The target is a DUF2087 domain-containing protein from Bacillales: MTQPKTDFQQDANRNFEQDPDTRLRDSVIRRFFDREGRLKNIPAQLKKKLIVLEYLVEQLEMERTYPESEINAFIRLVHDDYATIRREFIVQGFMSRSDEVYKRNPLSAARRWEDLS

The starting antibody Fv, with heavy (HC) and light (LC) chains each numbered sequentially, is: VH: QVQLQQSGPRLVRPSQTLSLTCAISGDSISSSSYHWSWIRQSPSRGLEWLGRTLKLDVWYNDYAVSVKSRITVNPDTSRNQFTLQLNSVTPEDTALYYCARERQSSRSYGTTYFDYWGQGTLVTVSS VL: QSALTQPASVSGSPGQSITISCTGTSSILVIKIAVNWYQQHPDKAPKVLLYENSKRHSGVSSRFSGSKSGNTASLTISGLQAEDQADYHCSSDALPFVYVFGGGTKLTVL

This is the structural model for those sequences.
Amino acid sequence: MTQPKTDFQQDANRNFEQDPDTRLRDSVIRRFFDREGRLKNIPAQLKKKLIVLEYLVEQLEMERTYPESEINAFIRLVHDDYATIRREFIVQGFMSRSDEVYKRNPLSAARRWEDLS
Amino acid sequence: QVQLQQSGPRLVRPSQTLSLTCAISGDSISSSSYHWSWIRQSPSRGLEWLGRTLKLDVWYNDYAVSVKSRITVNPDTSRNQFTLQLNSVTPEDTALYYCARERQSSRSYGTTYFDYWGQGTLVTVSS
Amino acid sequence: QSALTQPASVSGSPGQSITISCTGTSSILVIKIAVNWYQQHPDKAPKVLLYENSKRHSGVSSRFSGSKSGNTASLTISGLQAEDQADYHCSSDALPFVYVFGGGTKLTVL
């Protein structure tokens, strides 16, 4: 689960250097995004795909609802195949939708890449 | 405890390469917890982030769009330092140059800031 | 990502509160912004005051506070003192792999 940013304030002096999951996550993002911030390809491997989806969904506010057109516009900033990414947000549990209105789920409710081997 | 000590020439002629070095003490350049950046400051442009180097599985570099065709940032692990090279300089590159350590404050994306800075090197580009 | 806009200057008298704004472009209405704030005295390197919009870095006085509403972050300095006269810079870790600074704000203490 990705915690809200404020959860780390009490531990600002923590050393994150020894977190292999964070290193893997950052490495995947650097490999799949270009210098202009566009997603080159949707990863075929599930673990890498979940990392990319988490990165994208974390750009959105938790307590806000989004019409489908706003989600499409957001995804178009980074990738042309917005319909696939939008569907993956639902399928993998990152977002819920009702009547073409989308809302983020807590990351604990999404499929977690950390749990895959 | 962490210190960033800058060195390099203060005068560079147009069309030449600006080169600066930042030596790190009290920390390792290979630490995956931190990124190592160059930032410059001029009266007309204010503070301007130029680029960074960092170690994860391999070394990565990120460069600002405005300079990406001319900039290189290189780590030197044996000397625990990193360098800035900026090619084909013009008088518009005259600025006070800083190196800085970039720290991530949480696991969320977009939470980095600069907690240690070098002393600054004023580089003048002029004939 | 988006440029950050700050007022060029602000002023206040000792004991007053002042606020410095930092606004991202609105070209991406759905994206949240996390802003850092730096103080810079003449001939010195910048030093971080706040990160993640409102969290104070170690040793920073509680007279410095921050907030964010929409695409605008604000730094508030209460109980203004002479030593607060400095330049103030906002910044953001722009997506992806890019870092940006605002244009800076000169604070004058009258």

All structures and binding outcomes described here come from computation, not from experiment.

Trial 1 makes the replacement HC L56I in CDR-H2, where leucine rests against target D26. The change is predicted to be tolerated, and the starting design remains the incumbent. Isoleucine keeps that contact and also reaches target R23 and R30, but the wider packing brings no evident benefit.

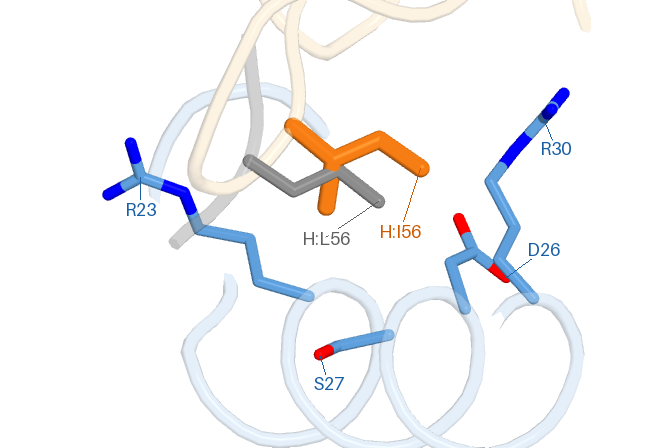
HC L56I is shown with the old side chain in gray, the new one in orange, and target R23, D26, S27 and R30 in blue. The close-ups each come from a single predicted structure, whose polar contacts are dashed; the discussion ignores those that don't recur across predictions.

Trial 2 combines HC Y60G in CDR-H2 with HC S108E in CDR-H3. The tyrosine lies against target R30, while the serine has no consistent partner. The variant ranks far lower and cannot be placed reliably on the target. Losing the aromatic ring may be responsible, although the added charge could also contribute.

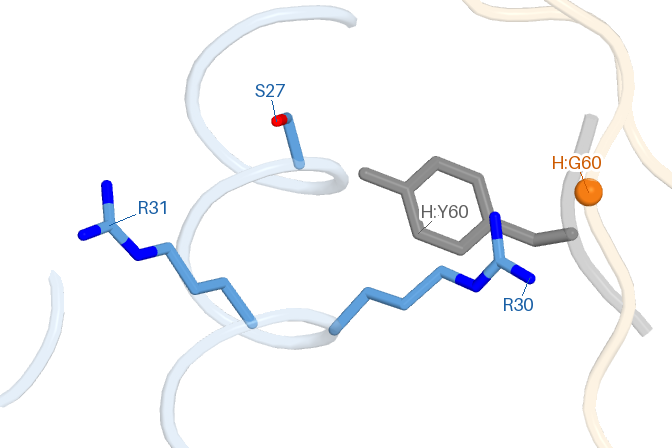
HC Y60G is shown with target S27, R30 and R31.

Trial 3 introduces HC G110Q at a CDR-H3 position with no stable target contact. Predicted affinity decreases. Glutamine meets target Y55, but the binder shifts, HC Y109 leaves that same residue, and LC K32 loses its backbone hydrogen bond to target Q59. The new contact appears to come at the expense of existing ones.

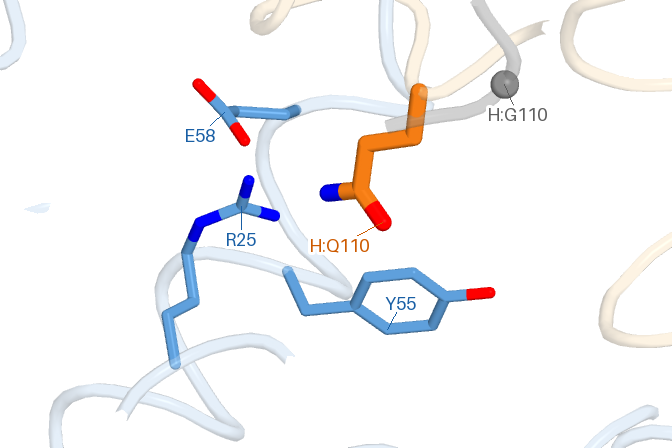
HC G110Q is shown with target R25, Y55 and E58.

Trial 4 tests LC P96G in CDR-L3, where proline sits against target F33, G37 and Y55. The modelled interaction gets stronger, and this variant becomes the incumbent. Glycine only grazes target G37, so the contacts do not explain the gain; a freer backbone may let the loop settle more comfortably.

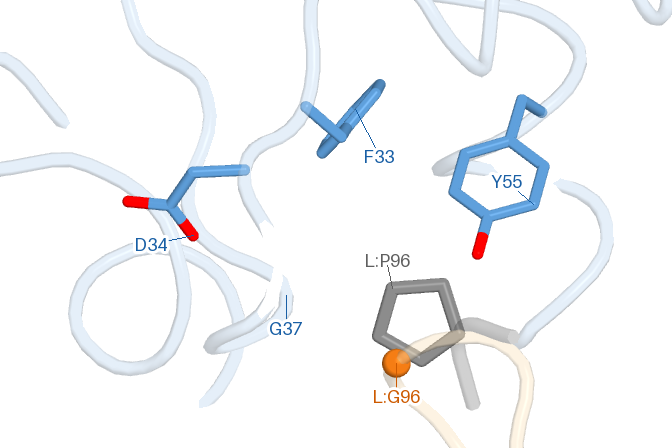
LC P96G is shown with target F33, D34, G37 and Y55.

Trial 5 pairs HC Q104K with HC G110P in CDR-H3. The glutamine brushes target F16 and Q18, and the glycine has no regular partner. Predicted affinity increases, and both replacements are kept. Lysine forms a salt bridge with target D26, and proline packs against target Y55. HC R107 gains a salt bridge to target D21 and HC S108 a hydrogen bond to target E58, while links to target E36 and R14 are lost elsewhere. Charge pairing and a stiffer loop are both plausible causes, but their effects cannot be separated.

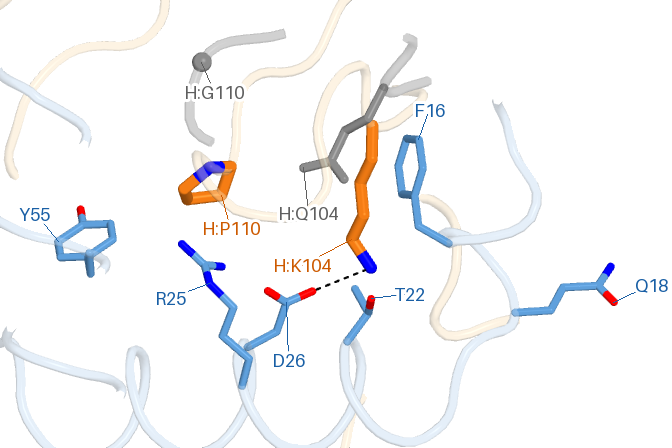
HC Q104K and G110P are shown with target F16, Q18, T22, R25, D26 and Y55.

Trial 6 makes HC Y60H, beside target R30, and LC L95F, at a CDR-L3 leucine touching target L77 and V78. The pair is predicted to be severely damaging. Histidine still meets target R30, but phenylalanine lies against target Q59, the binder moves, and HC D57 loses its salt bridge to target R31. Either new ring might unsettle the fit.

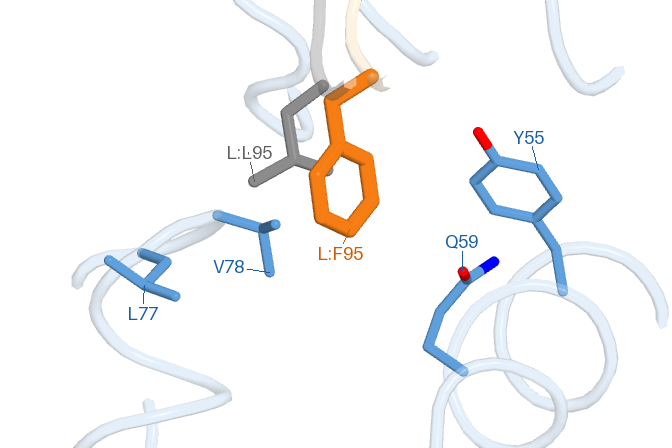
LC L95F is shown with target Y55, Q59, L77 and V78.

Trial 7 places HC S32T in CDR-H1, where serine contacts target R23. The design ranks lower than the incumbent. Threonine retains the contact, yet the bridge from HC D57 to target R31 disappears, as does LC packing against target F74 and V78. The local contacts do not show how an extra methyl group would cause these losses.

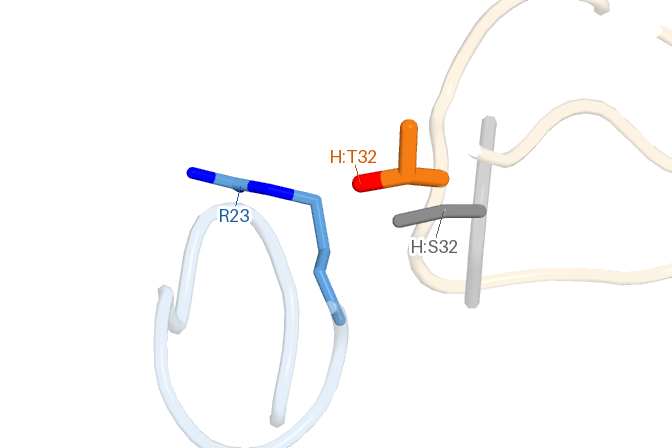
HC S32T is shown with target R23.

Trial 8 examines HC Y109R in CDR-H3, where tyrosine now lies along target E58 and Q59. Predicted affinity is about the same, so the incumbent stays. Arginine touches target E58 without forming a salt bridge, and HC R107 loses its bridge to target D21. A long side chain may be an adequate substitute for the ring here.

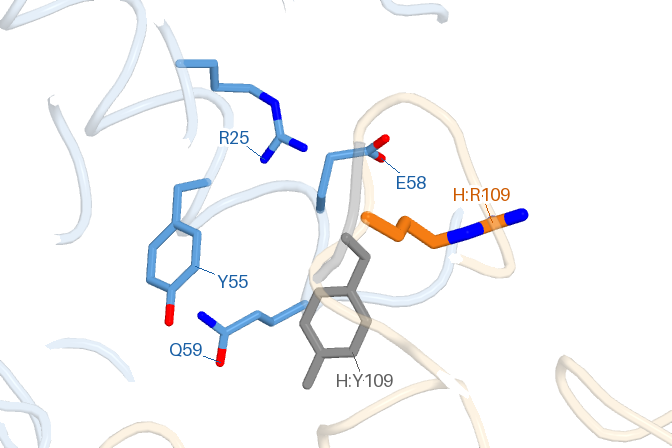
HC Y109R is shown with target R25, Y55, E58 and Q59.

Trial 9 makes HC R103K, altering a CDR-H3 arginine that forms a salt bridge with target E17. The replacement is predicted to be tolerated but is not carried forward. Lysine gives up the bridge and merely skims target D7. New CDR-L1 packing against target L60, Y66 and L77 may offset the loss.

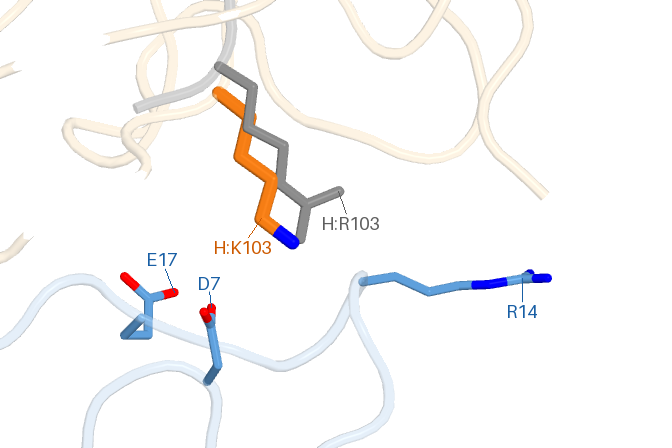
HC R103K is shown with target D7, R14 and E17.

Trial 10 tests HC S108Q. In the incumbent, this serine hydrogen bonds to target E58 and, through its own backbone, to target R25. The modelled interaction gets weaker. Glutamine makes neither bond and rests on target L107 instead, suggesting that the short hydroxyl side chain better matches the spacing of this polar site.

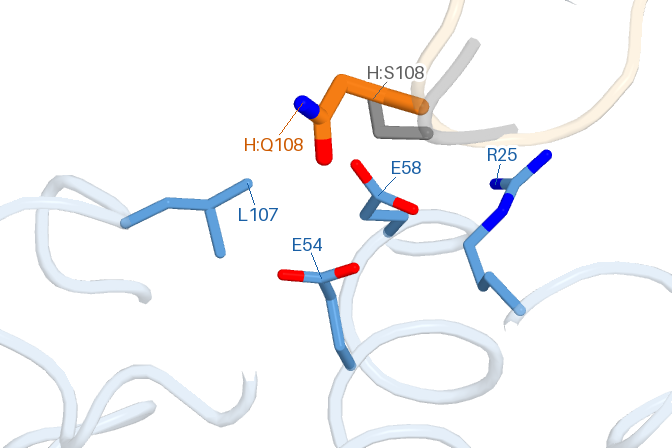
HC S108Q is shown with target R25, E54, E58 and L107.

Trial 11 introduces HC R52W in CDR-H2, where arginine sits near the similarly charged target R30. Predicted affinity is far lower, and no dependable binding orientation emerges. Despite the apparent repulsion, arginine may support the surrounding loops in a way that bulky tryptophan cannot.

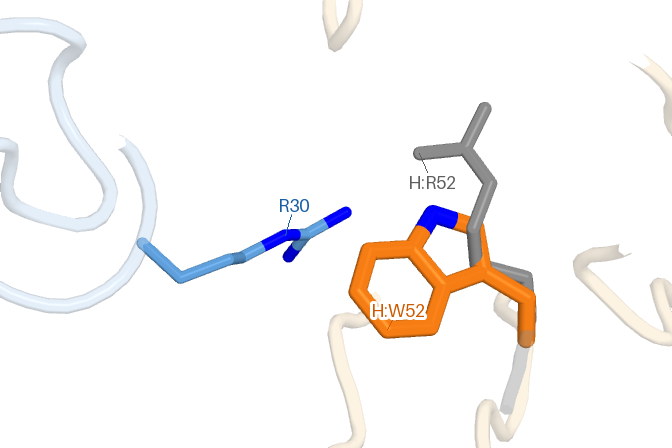
HC R52W is overlaid on the incumbent's pose, with target R30.

Trial 12 combines HC R52G and HC Y60F, changing two neighbors of target R30. The variant ranks far below the incumbent. Glycine has no lasting target contact, while phenylalanine stays against the target arginine. The binder shifts, gaining hydrogen bonds from the CDR-L3 backbone to target Y55 but losing the salt bridge between LC K68 and target E61. The missing arginine side chain, the missing tyrosine hydroxyl, or both may be needed to hold the original orientation.

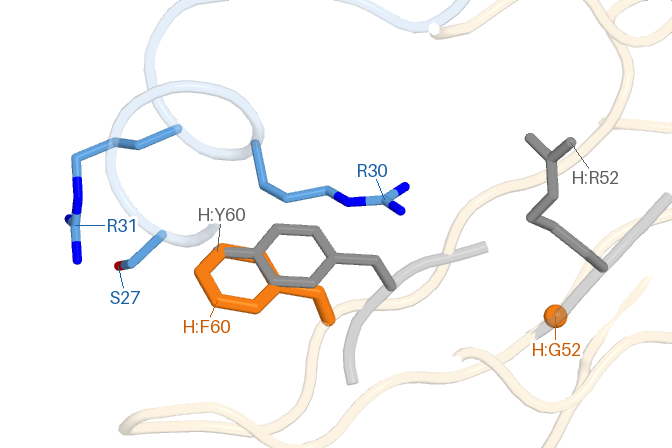
HC R52G and Y60F are shown with target S27, R30 and R31.

Trial 13 joins HC L56I with LC L29S in CDR-L1. The HC leucine contacts target D26, and the LC leucine hardly reaches target R64. Together they are predicted to be advantageous, and the variant becomes the incumbent. Isoleucine packs against target D26 and S27, the serine backbone hydrogen bonds to target R64, and LC I28 and V30 gain contacts with target L77 and E70, respectively. Because HC L56I alone is neutral in trial 1, a better-seated CDR-L1 is the likelier cause, although the background differs.

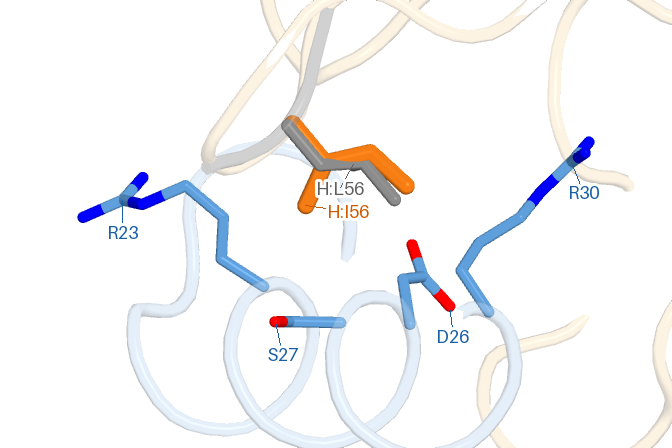
HC L56I is shown with target R23, D26, S27 and R30.

Trial 14 makes HC S32T and HC P110M, at residues touching target R23 and Y55, respectively. The ranking is essentially unchanged, and neither is adopted. Both contacts persist and threonine adds hydrogen bonds to target E17 and Q18, but those from HC D57 to target S27 and from HC S108 to target E58 vanish. The gains and losses may cancel.

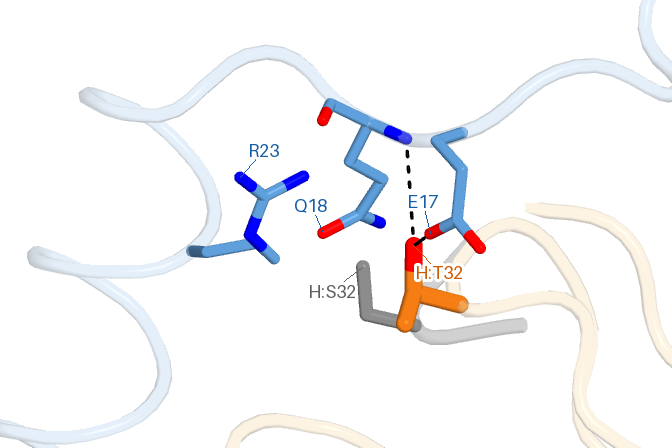
HC S32T is shown with target E17, Q18 and R23.

Trial 15 pairs HC Y60L, next to target R30, with HC R107N in CDR-H3. This arginine forms salt bridges with target D19, D21 and E114 and hydrogen bonds with target T22 and R25. Predicted affinity decreases sharply, and the complex cannot be modelled with confidence. Short, neutral asparagine is unlikely to satisfy the acidic cluster, though removal of the tyrosine may also matter.

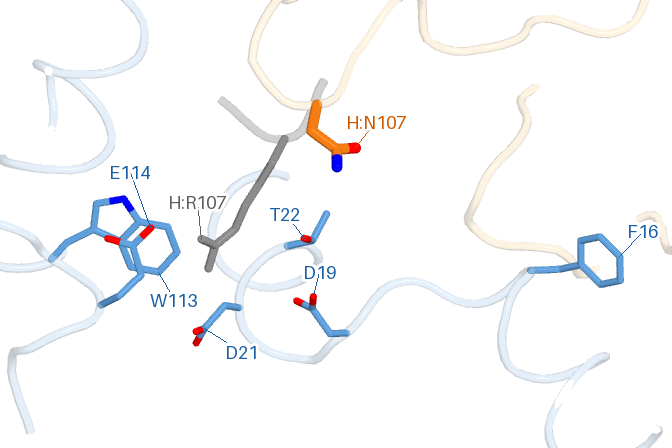
HC R107N is shown with target F16, D19, D21, T22, W113 and E114.

Trial 16 tests HC D57W in CDR-H2 with LC G96T. The aspartate hydrogen bonds to target S27 and pairs with target R31, while the glycine lightly touches the target loop from D34 to G37. The modelled interaction gets much weaker. Tryptophan lies against target R23, L24 and S27, and threonine just reaches target G37. Trading polar bonds for packing is a likely cost, but the LC replacement may share in it.

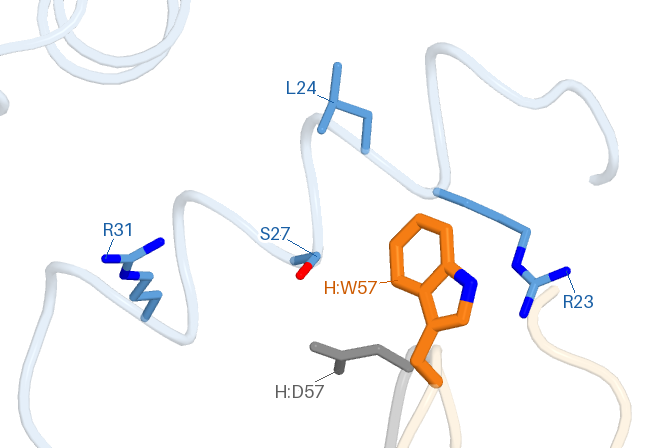
HC D57W is shown with target R23, L24, S27 and R31.

Trial 17 applies HC D57E and LC G96L to the same aspartate, bonded to target S27 and R31, and the same glycine beside the target loop. Predicted affinity is lower. Glutamate keeps the hydrogen bond but not the salt bridge, and leucine packs against target G37. The longer acid may misplace its charge, or leucine may restrict CDR-L3.

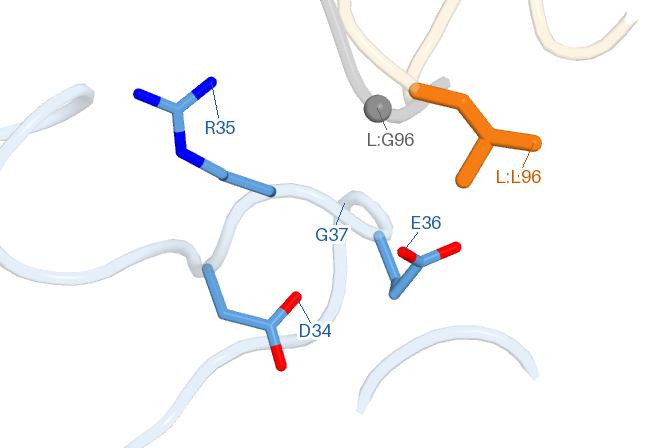
LC G96L is shown with target D34, R35, E36 and G37.

The best design overall is the incumbent from trial 13, carrying HC L56I, Q104K and G110P with LC L29S and P96G. It ranks far higher than the start, and its interface is predicted with confidence.

Its sequence is: VH: QVQLQQSGPRLVRPSQTLSLTCAISGDSISSSSYHWSWIRQSPSRGLEWLGRTLKIDVWYNDYAVSVKSRITVNPDTSRNQFTLQLNSVTPEDTALYYCARERKSSRSYPTTYFDYWGQGTLVTVSS VL: QSALTQPASVSGSPGQSITISCTGTSSISVIKIAVNWYQQHPDKAPKVLLYENSKRHSGVSSRFSGSKSGNTASLTISGLQAEDQADYHCSSDALGFVYVFGGGTKLTVL

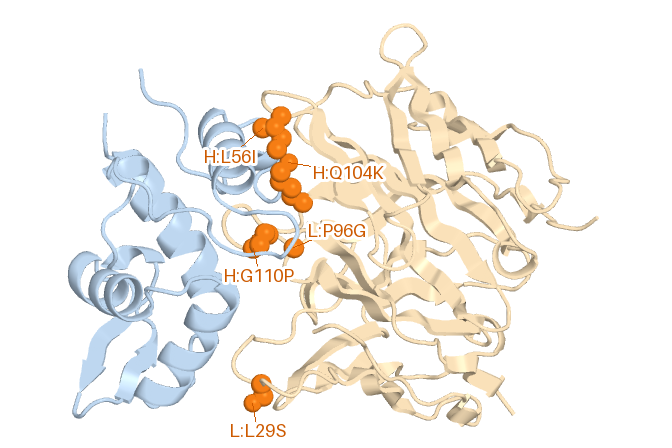
The final complex is shown with the target in pale blue, the binder in pale orange, and side chains that differ from the start as orange spheres.

Against this target, the predictions favor a CDR-H3 that meets acidic residues with long, positive side chains: HC K104 for target D26, and HC R107 for target D19, D21 and E114. Alongside them, the small, polar HC S108 bonds to target E58, and HC P110 covers target Y55. The basic target residues R30 and R31 are matched by HC D62 and D57, respectively, with aromatic HC Y60 and LC F97 also against target R30. Hydrophobic LC I28, V30 and I31 cover the patch around target Y66, F74 and L77, while small residues are favored at LC 96 and probably LC 29.

HC 56, 103 and 109 accept the alternatives tried. The predictions argue against glutamine at HC 108 or 110 and tryptophan at HC 52, and give no reason to choose threonine at HC 32. They also favor keeping HC D57, Y60 and R107, although each is only ever replaced together with another residue. Added bulk is best avoided where it gains a contact by displacing established hydrogen bonds or salt bridges.